The target is a DUF4325 domain-containing protein, and the site is a mostly helical surface with an acidic stretch and an adjoining loop. The binder is a 121-residue nanobody.

Target sequence: MVTLTIKELIKNFSNDNEAGEILFEQLRHHFNTNTVVTISFKGISEVSSSFVNSAFINLLSYYNFDFIKNQLKIINSTKQINDLIKQRFSFEVSKQATT

Starting nanobody, the first lead: EVQLVESGGGLVQPGGSLTLSCAASGFTFSNSFGAWYRQAPGKKRELVAGITSRGLTFYMDSVKGRFTISRDNAKNSVYLQMNSLRAEDTAVYYCARRYTSPGGGVGPEHWGQGTLVTVSS

Residues are numbered sequentially along each chain, not by an antibody scheme. All structures and changes in binding are computed, and none has been checked by measurement.

The binder's CDR2 covers target Asp16, Glu18 and Ile22, while CDR1 and the framework meet around target Glu25. CDR3 reaches target Arg28 and the stretch from Ser50 to Tyr62.

Step 1 makes R54H, F58Y and G103K. Binder Arg54 forms salt bridges with target Asp16 and Glu18, Phe58 rests on target Ile22 and Glu25, and the Gly103 backbone hydrogen-bonds to target Asn53. Note on these substitutions: predicted binding goes down. No reliable pose emerges, so lost charge pairing is only a possible cause.

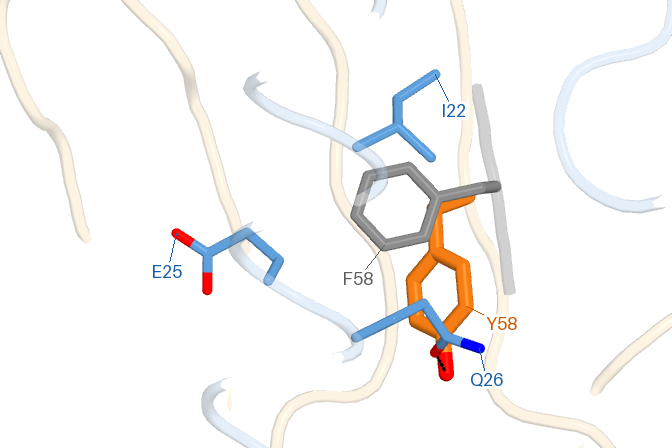
F58Y beside target Ile22, Glu25 and Gln26, with the old side chain gray, the new one orange and target residues blue. Only one of the repeated predictions is pictured each time, with dashes for its possible hydrogen bonds; the text goes by what most predictions agree on, which may be fewer bonds.

Step 2 tries F33W, R98L and S101G. Binder Phe33 lies against target Glu21 and Glu25, Arg98 touches target Phe24 and pairs with Glu25, and the Ser101 backbone bonds to target Asn17. With these substitutions, the modelled complex seems far more loosely bound. Its geometry is uncertain, but leucine cannot offset the acidic surface as arginine can.

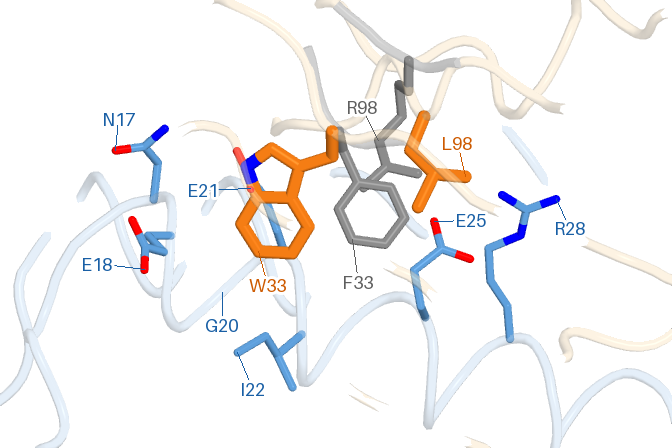
F33W and R98L overlaid on the lead's pose, near target Glu21, Glu25 and Arg28.

Step 3 combines T52N, R54Y and S101L. Binder Thr52 hydrogen-bonds to target Glu18 and touches Ile22, alongside the Arg54 salt bridges and Ser101's bond to target Asn17. Against the target, this variant is predicted to perform far worse than the current lead. It cannot be placed confidently; disrupted bonding around target Glu18 may contribute.

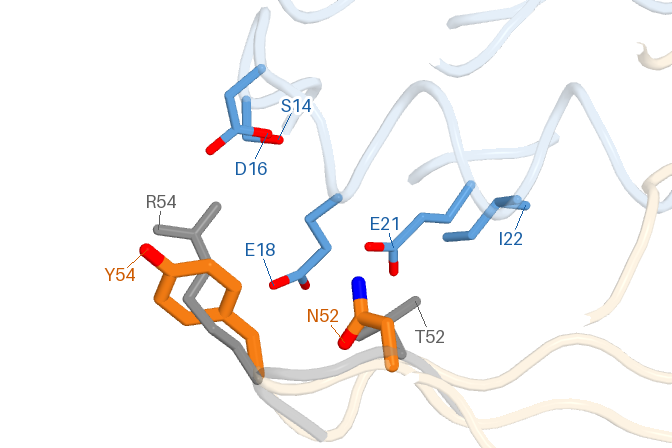
R54Y and T52N overlaid on the lead's pose, near target Asp16, Glu18 and Ile22.

Step 4 brings S101T, P102Q and E109R. The binder's Ser101 and Pro102 backbones bond to target Asn17 and Ser50, while Glu109 pairs with target Arg28 and bonds to Tyr62. Introducing these substitutions is expected to lower binding sharply. The pose is unresolved, though arginine facing target Arg28 plausibly turns attraction into repulsion.

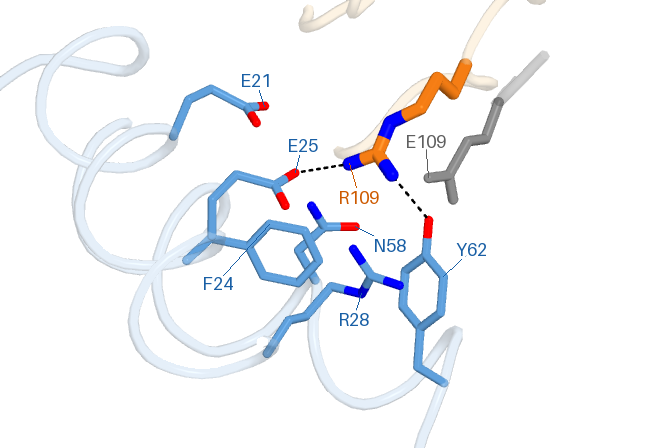
E109R with target Glu25, Arg28 and Tyr62.

In step 5, a change is made to the binder: S53L, L56I and R98A. Its Ser53 grazes target Glu21, Leu56 leans on target Ile22, and Arg98 pairs with target Glu25. The computed outcome for binding is a steep decline. No dependable contacts are available, but removing the arginine's charge and reach is a likely cost.

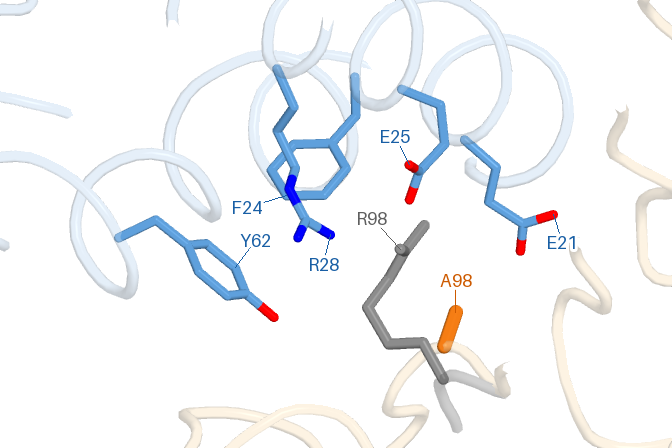
R98A overlaid on the lead's pose, near target Phe24, Glu25 and Arg28.

Step 6 tests T52N, S53I and P102N, replacing binder residues that bond to target Glu18, brush Glu21 and bond to Ser50, respectively. Note on this set: predicted binding goes down sharply. With no trustworthy pose, crowding of CDR2 against the acidic helix remains conjecture.

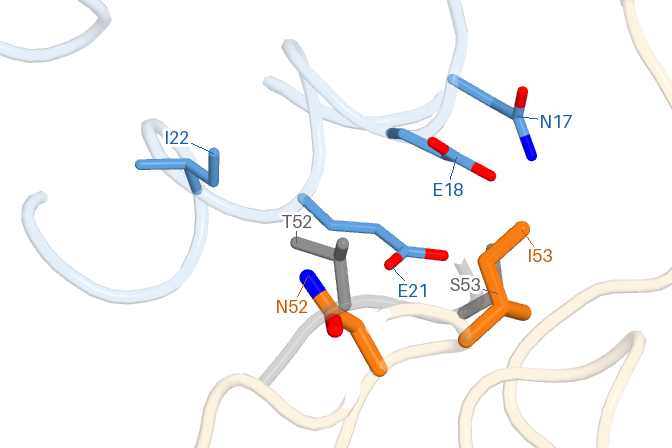
T52N and S53I with target Glu18, Glu21 and Ile22.

Step 7 makes R54N, G105H and E109D. Binder Arg54 pairs with target Asp16 and Glu18, Gly105 skims target Asn58, and Glu109 pairs with target Arg28. With these substitutions, the modelled complex seems much more loosely bound. Placement is uncertain, but both charge pairings could suffer, since asparagine is neutral and aspartate is shorter than glutamate.

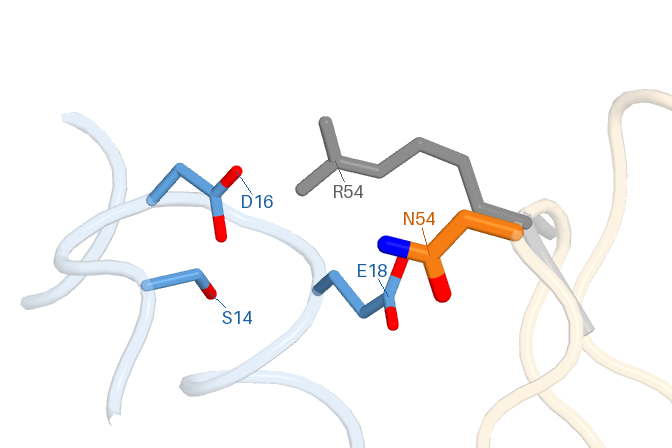
R54N overlaid on the lead's pose, near target Ser14, Asp16 and Glu18.

Step 8 joins T52N, L56I and P102L. Binder Thr52 and Leu56 share target Ile22, and the Pro102 backbone bonds to target Ser50. This variant is predicted to perform far worse than the current lead. It has no settled pose. T52N recurs in three large declines, which casts suspicion on it without isolating it.

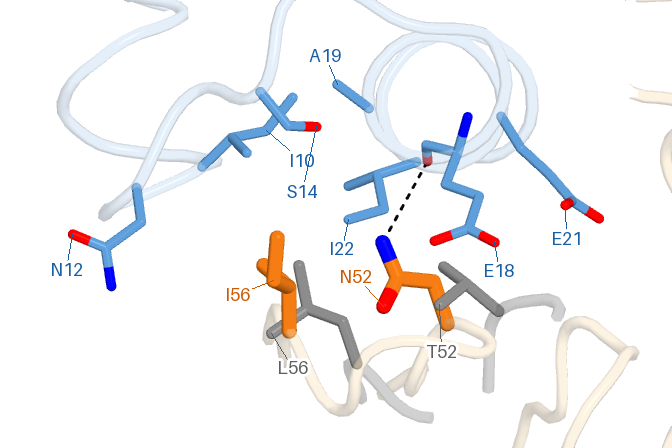
T52N and L56I with target Glu18, Glu21 and Ile22.

Step 9 tries T100K, G104N and E109G. Binder Thr100 hydrogen-bonds to target Glu21, the Gly104 backbone bonds to target Ser54 and Asn58, and Glu109 pairs with target Arg28. Introducing them is expected to lower binding greatly. New contacts cannot be assigned, but losing a salt bridge and changing the loop's flexibility could both matter.

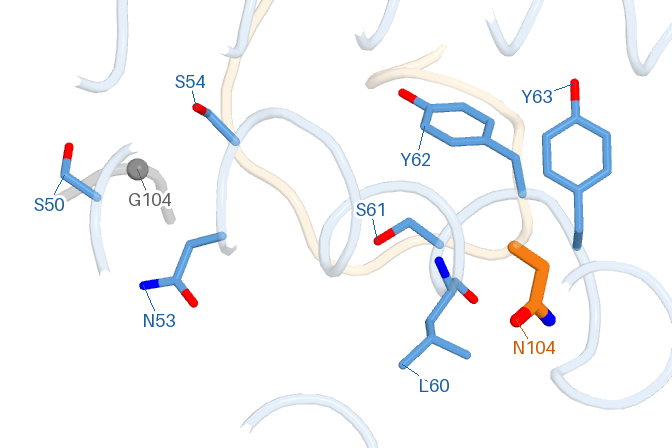
G104N overlaid on the lead's pose, near target Asn53, Ser54 and Ser61.

In step 10, the binder receives L56V, G103P and G104A. Its Leu56 covers target Ile22, and the glycine backbones bond to target Asn53, Ser54 and Asn58. The computed outcome for binding is a large decline. The model offers no firm pose; proline and alanine may restrict the backbone shape those bonds need.

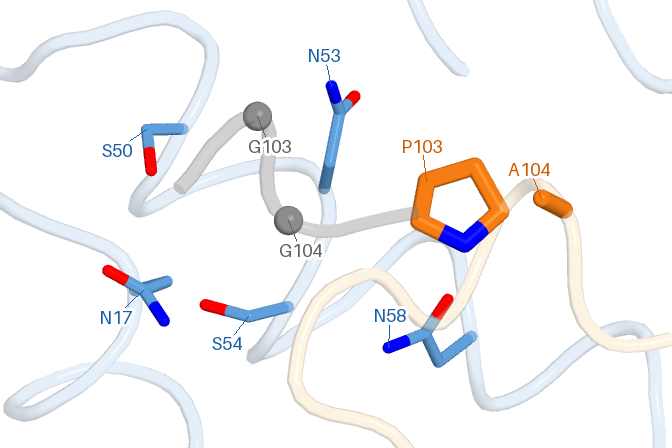
G104A and G103P overlaid on the lead's pose, near target Asn53, Ser54 and Asn58.

Step 11 combines R98L, S101I and G103L. Binder Arg98 pairs with target Glu25, while the other two make backbone bonds to target Asn17 and Asn53. Note on this trio: predicted binding drops steeply. The arrangement is undetermined, but three hydrophobic side chains probably suit these polar partners poorly.

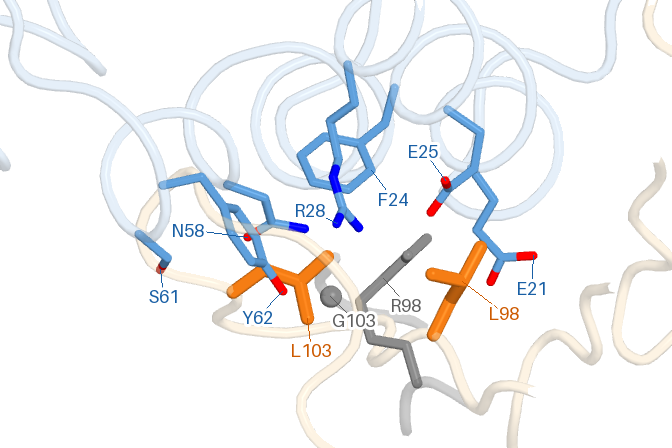
R98L and G103L overlaid on the lead's pose, near target Phe24, Glu25 and Asn58.

Step 12 makes T100S, G103S and V106L. Binder Thr100 bonds to target Glu21, Gly103 bonds to target Asn53, and Val106 both touches and bonds to target Asn58. With these substitutions, the modelled complex seems more tightly bound, and all three enter the current lead. Ser100 now hydrogen-bonds to target Asn17 as well as Glu21, and Ser103 keeps its backbone bond. Leu106 retains target Asn58 and extends to Tyr62. The longer side chain may bury more of that aromatic ring, although no substitution can be credited alone.

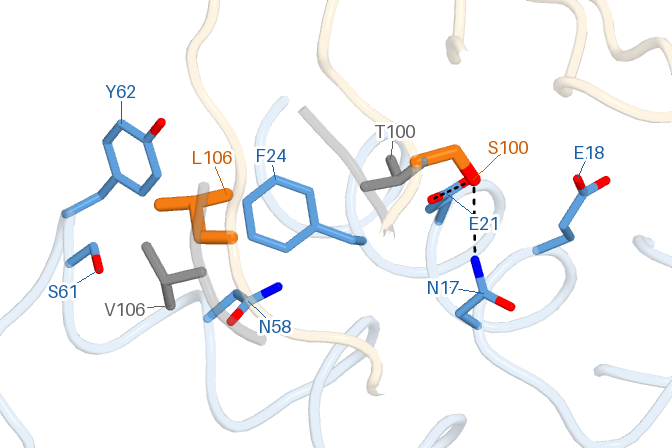
V106L and T100S with target Asn17, Glu21, Asn58 and Tyr62.

Step 13 tests F29S, S53A and P102S. In the current lead, Phe29 has no lasting target contact, Ser53 bonds to target Glu18, and Pro102 only brushes target Asn17 and Ser50. Against the target, this variant is predicted to perform better, and it becomes the current lead. Ser102 makes a backbone bond to target Ser50, Ala53 just grazes target Glu18, and Ser29 remains uninvolved. Hydrogen bonds from binder Ser100, Gly104 and Leu106 to target Asn17, Ser54 and Asn58, respectively, disappear. Removing proline may relax the loop, but the contacts do not explain the gain.

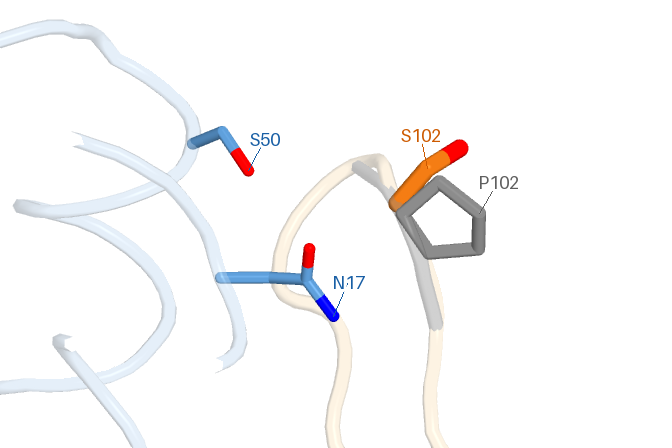
P102S with target Asn17 and Ser50.

Step 14 brings R54Q, F58H and E109M. Binder Arg54 holds target Ser14, Asp16 and Glu18, Phe58 lies on target Ile22 and Glu25, and Glu109 pairs with target Arg28. Introducing these substitutions is expected to lower binding markedly. Gln54 merely rests against target Glu18, and Met109 hardly reaches target Glu25. His58 touches target Leu9 and Ile22 and bonds to Gln26, but this apparently cannot repay the lost salt bridges.

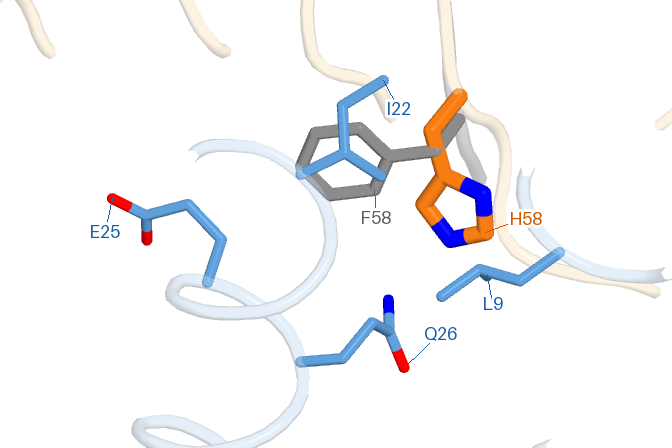
F58H with target Leu9, Ile22, Glu25 and Gln26.

In step 15, the binder receives L56I, S100T and L106P. Its Leu56 touches target Ile22, Ser100 bonds to target Glu21, and Leu106 sits against target Phe24, Asn58 and Tyr62. The computed outcome for binding is a decline. Ile56 and Thr100 keep their partners, while Pro106 trades target Phe24 for Ser61. Binder Ser102 and Ser103 lose their backbone bonds to the target, suggesting that proline shifts the loop.

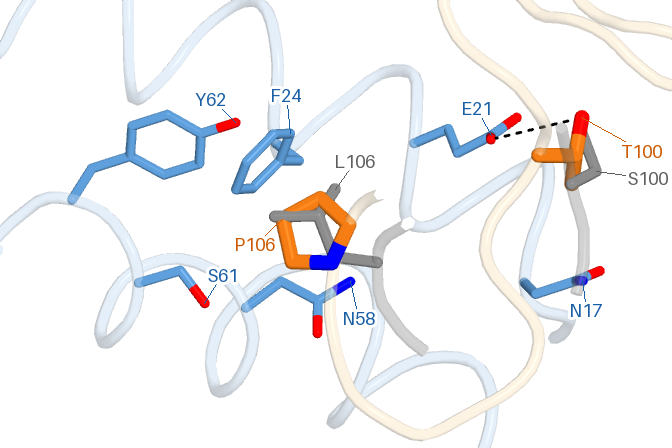
L106P and S100T with target Glu21, Phe24, Ser61 and Tyr62.

Step 16 tries R98Y, S102L and G104Y. Binder Arg98 meets target Phe24 and Glu25, while the Ser102 and Gly104 backbones bond to target Ser50 and Asn58. Note on this combination: predicted binding goes far down. Tyr98 hydrogen-bonds to target Glu25 without a salt bridge, Leu102 skims target Asn17, and Tyr104 reaches target Ile57, Leu60 and Gln96. The added bulk probably displaces CDR3, whose backbone bonds at positions 101, 102 and 104 are gone.

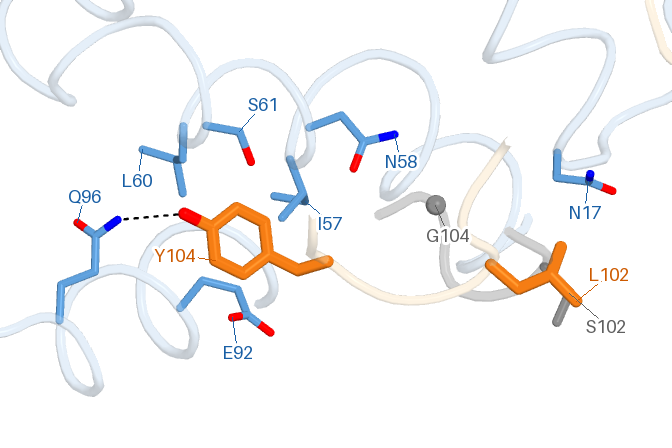
G104Y and S102L near target Asn17, Ile57, Leu60 and Gln96, with the old binder overlaid on the new pose.

Step 17 makes F33H, T52K and G104E. Binder Phe33 covers target Glu21 and Glu25, Thr52 bonds to target Glu18, and Gly104 bonds to target Asn58. With these substitutions, the modelled complex seems far more loosely bound. No credible pose results. Lysine's charge might suit the acidic helix, but its length may not fit where threonine sits.

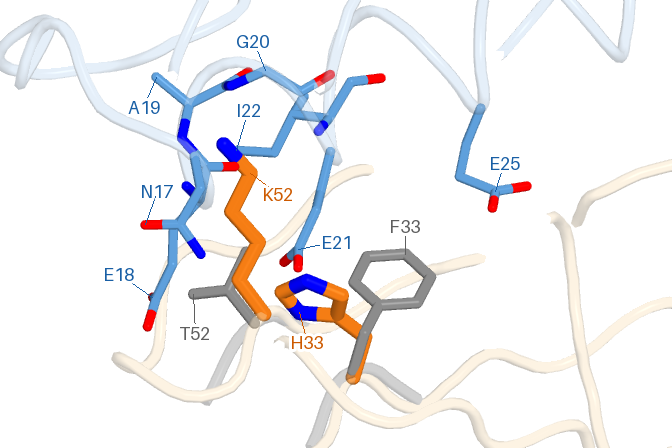
T52K and F33H overlaid on the lead's pose, near target Glu18, Glu21 and Glu25.

The best design is the lead from step 13, carrying F29S, S53A, T100S, P102S, G103S and V106L. It is predicted to bind far better than the start, with a confidently modelled interface.

Final sequence: EVQLVESGGGLVQPGGSLTLSCAASGFTSSNSFGAWYRQAPGKKRELVAGITARGLTFYMDSVKGRFTISRDNAKNSVYLQMNSLRAEDTAVYYCARRYSSSSGGLGPEHWGQGTLVTVSS

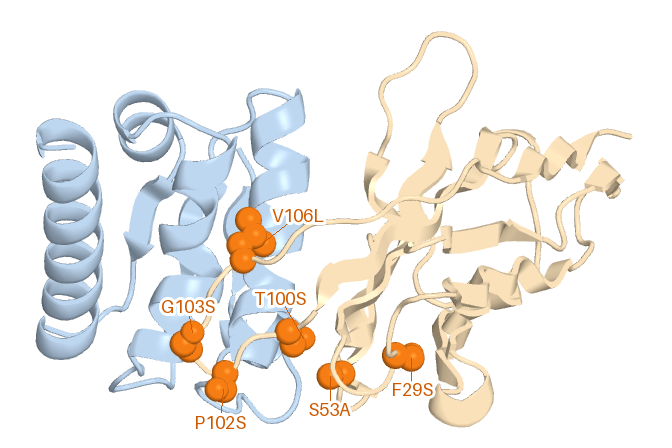
The final complex, with the target pale blue, the binder pale orange and side chains that differ from the start as orange spheres.

The predictions favor a binder that matches the target's charges: Arg54 against target Asp16 and Glu18, Arg98 against target Glu25, and Glu109 against target Arg28. Around these, binder Phe33, Thr52, Leu56 and Phe58 provide aromatic and aliphatic cover for the target helix from Glu18 to Glu25, supported by framework Tyr37, Leu47 and Met60. In CDR3, they favor small serines at 100 to 103 and glycine at 104, which bond mostly through the backbone, followed by leucine at 106 against target Phe24, Asn58 and Tyr62.

They disfavor removing the salt bridges, lengthening Thr52, replacing Gly104, and putting bulky side chains or proline into the CDR3 tip. Because every step changes three residues together, each of these preferences is an inference from combinations.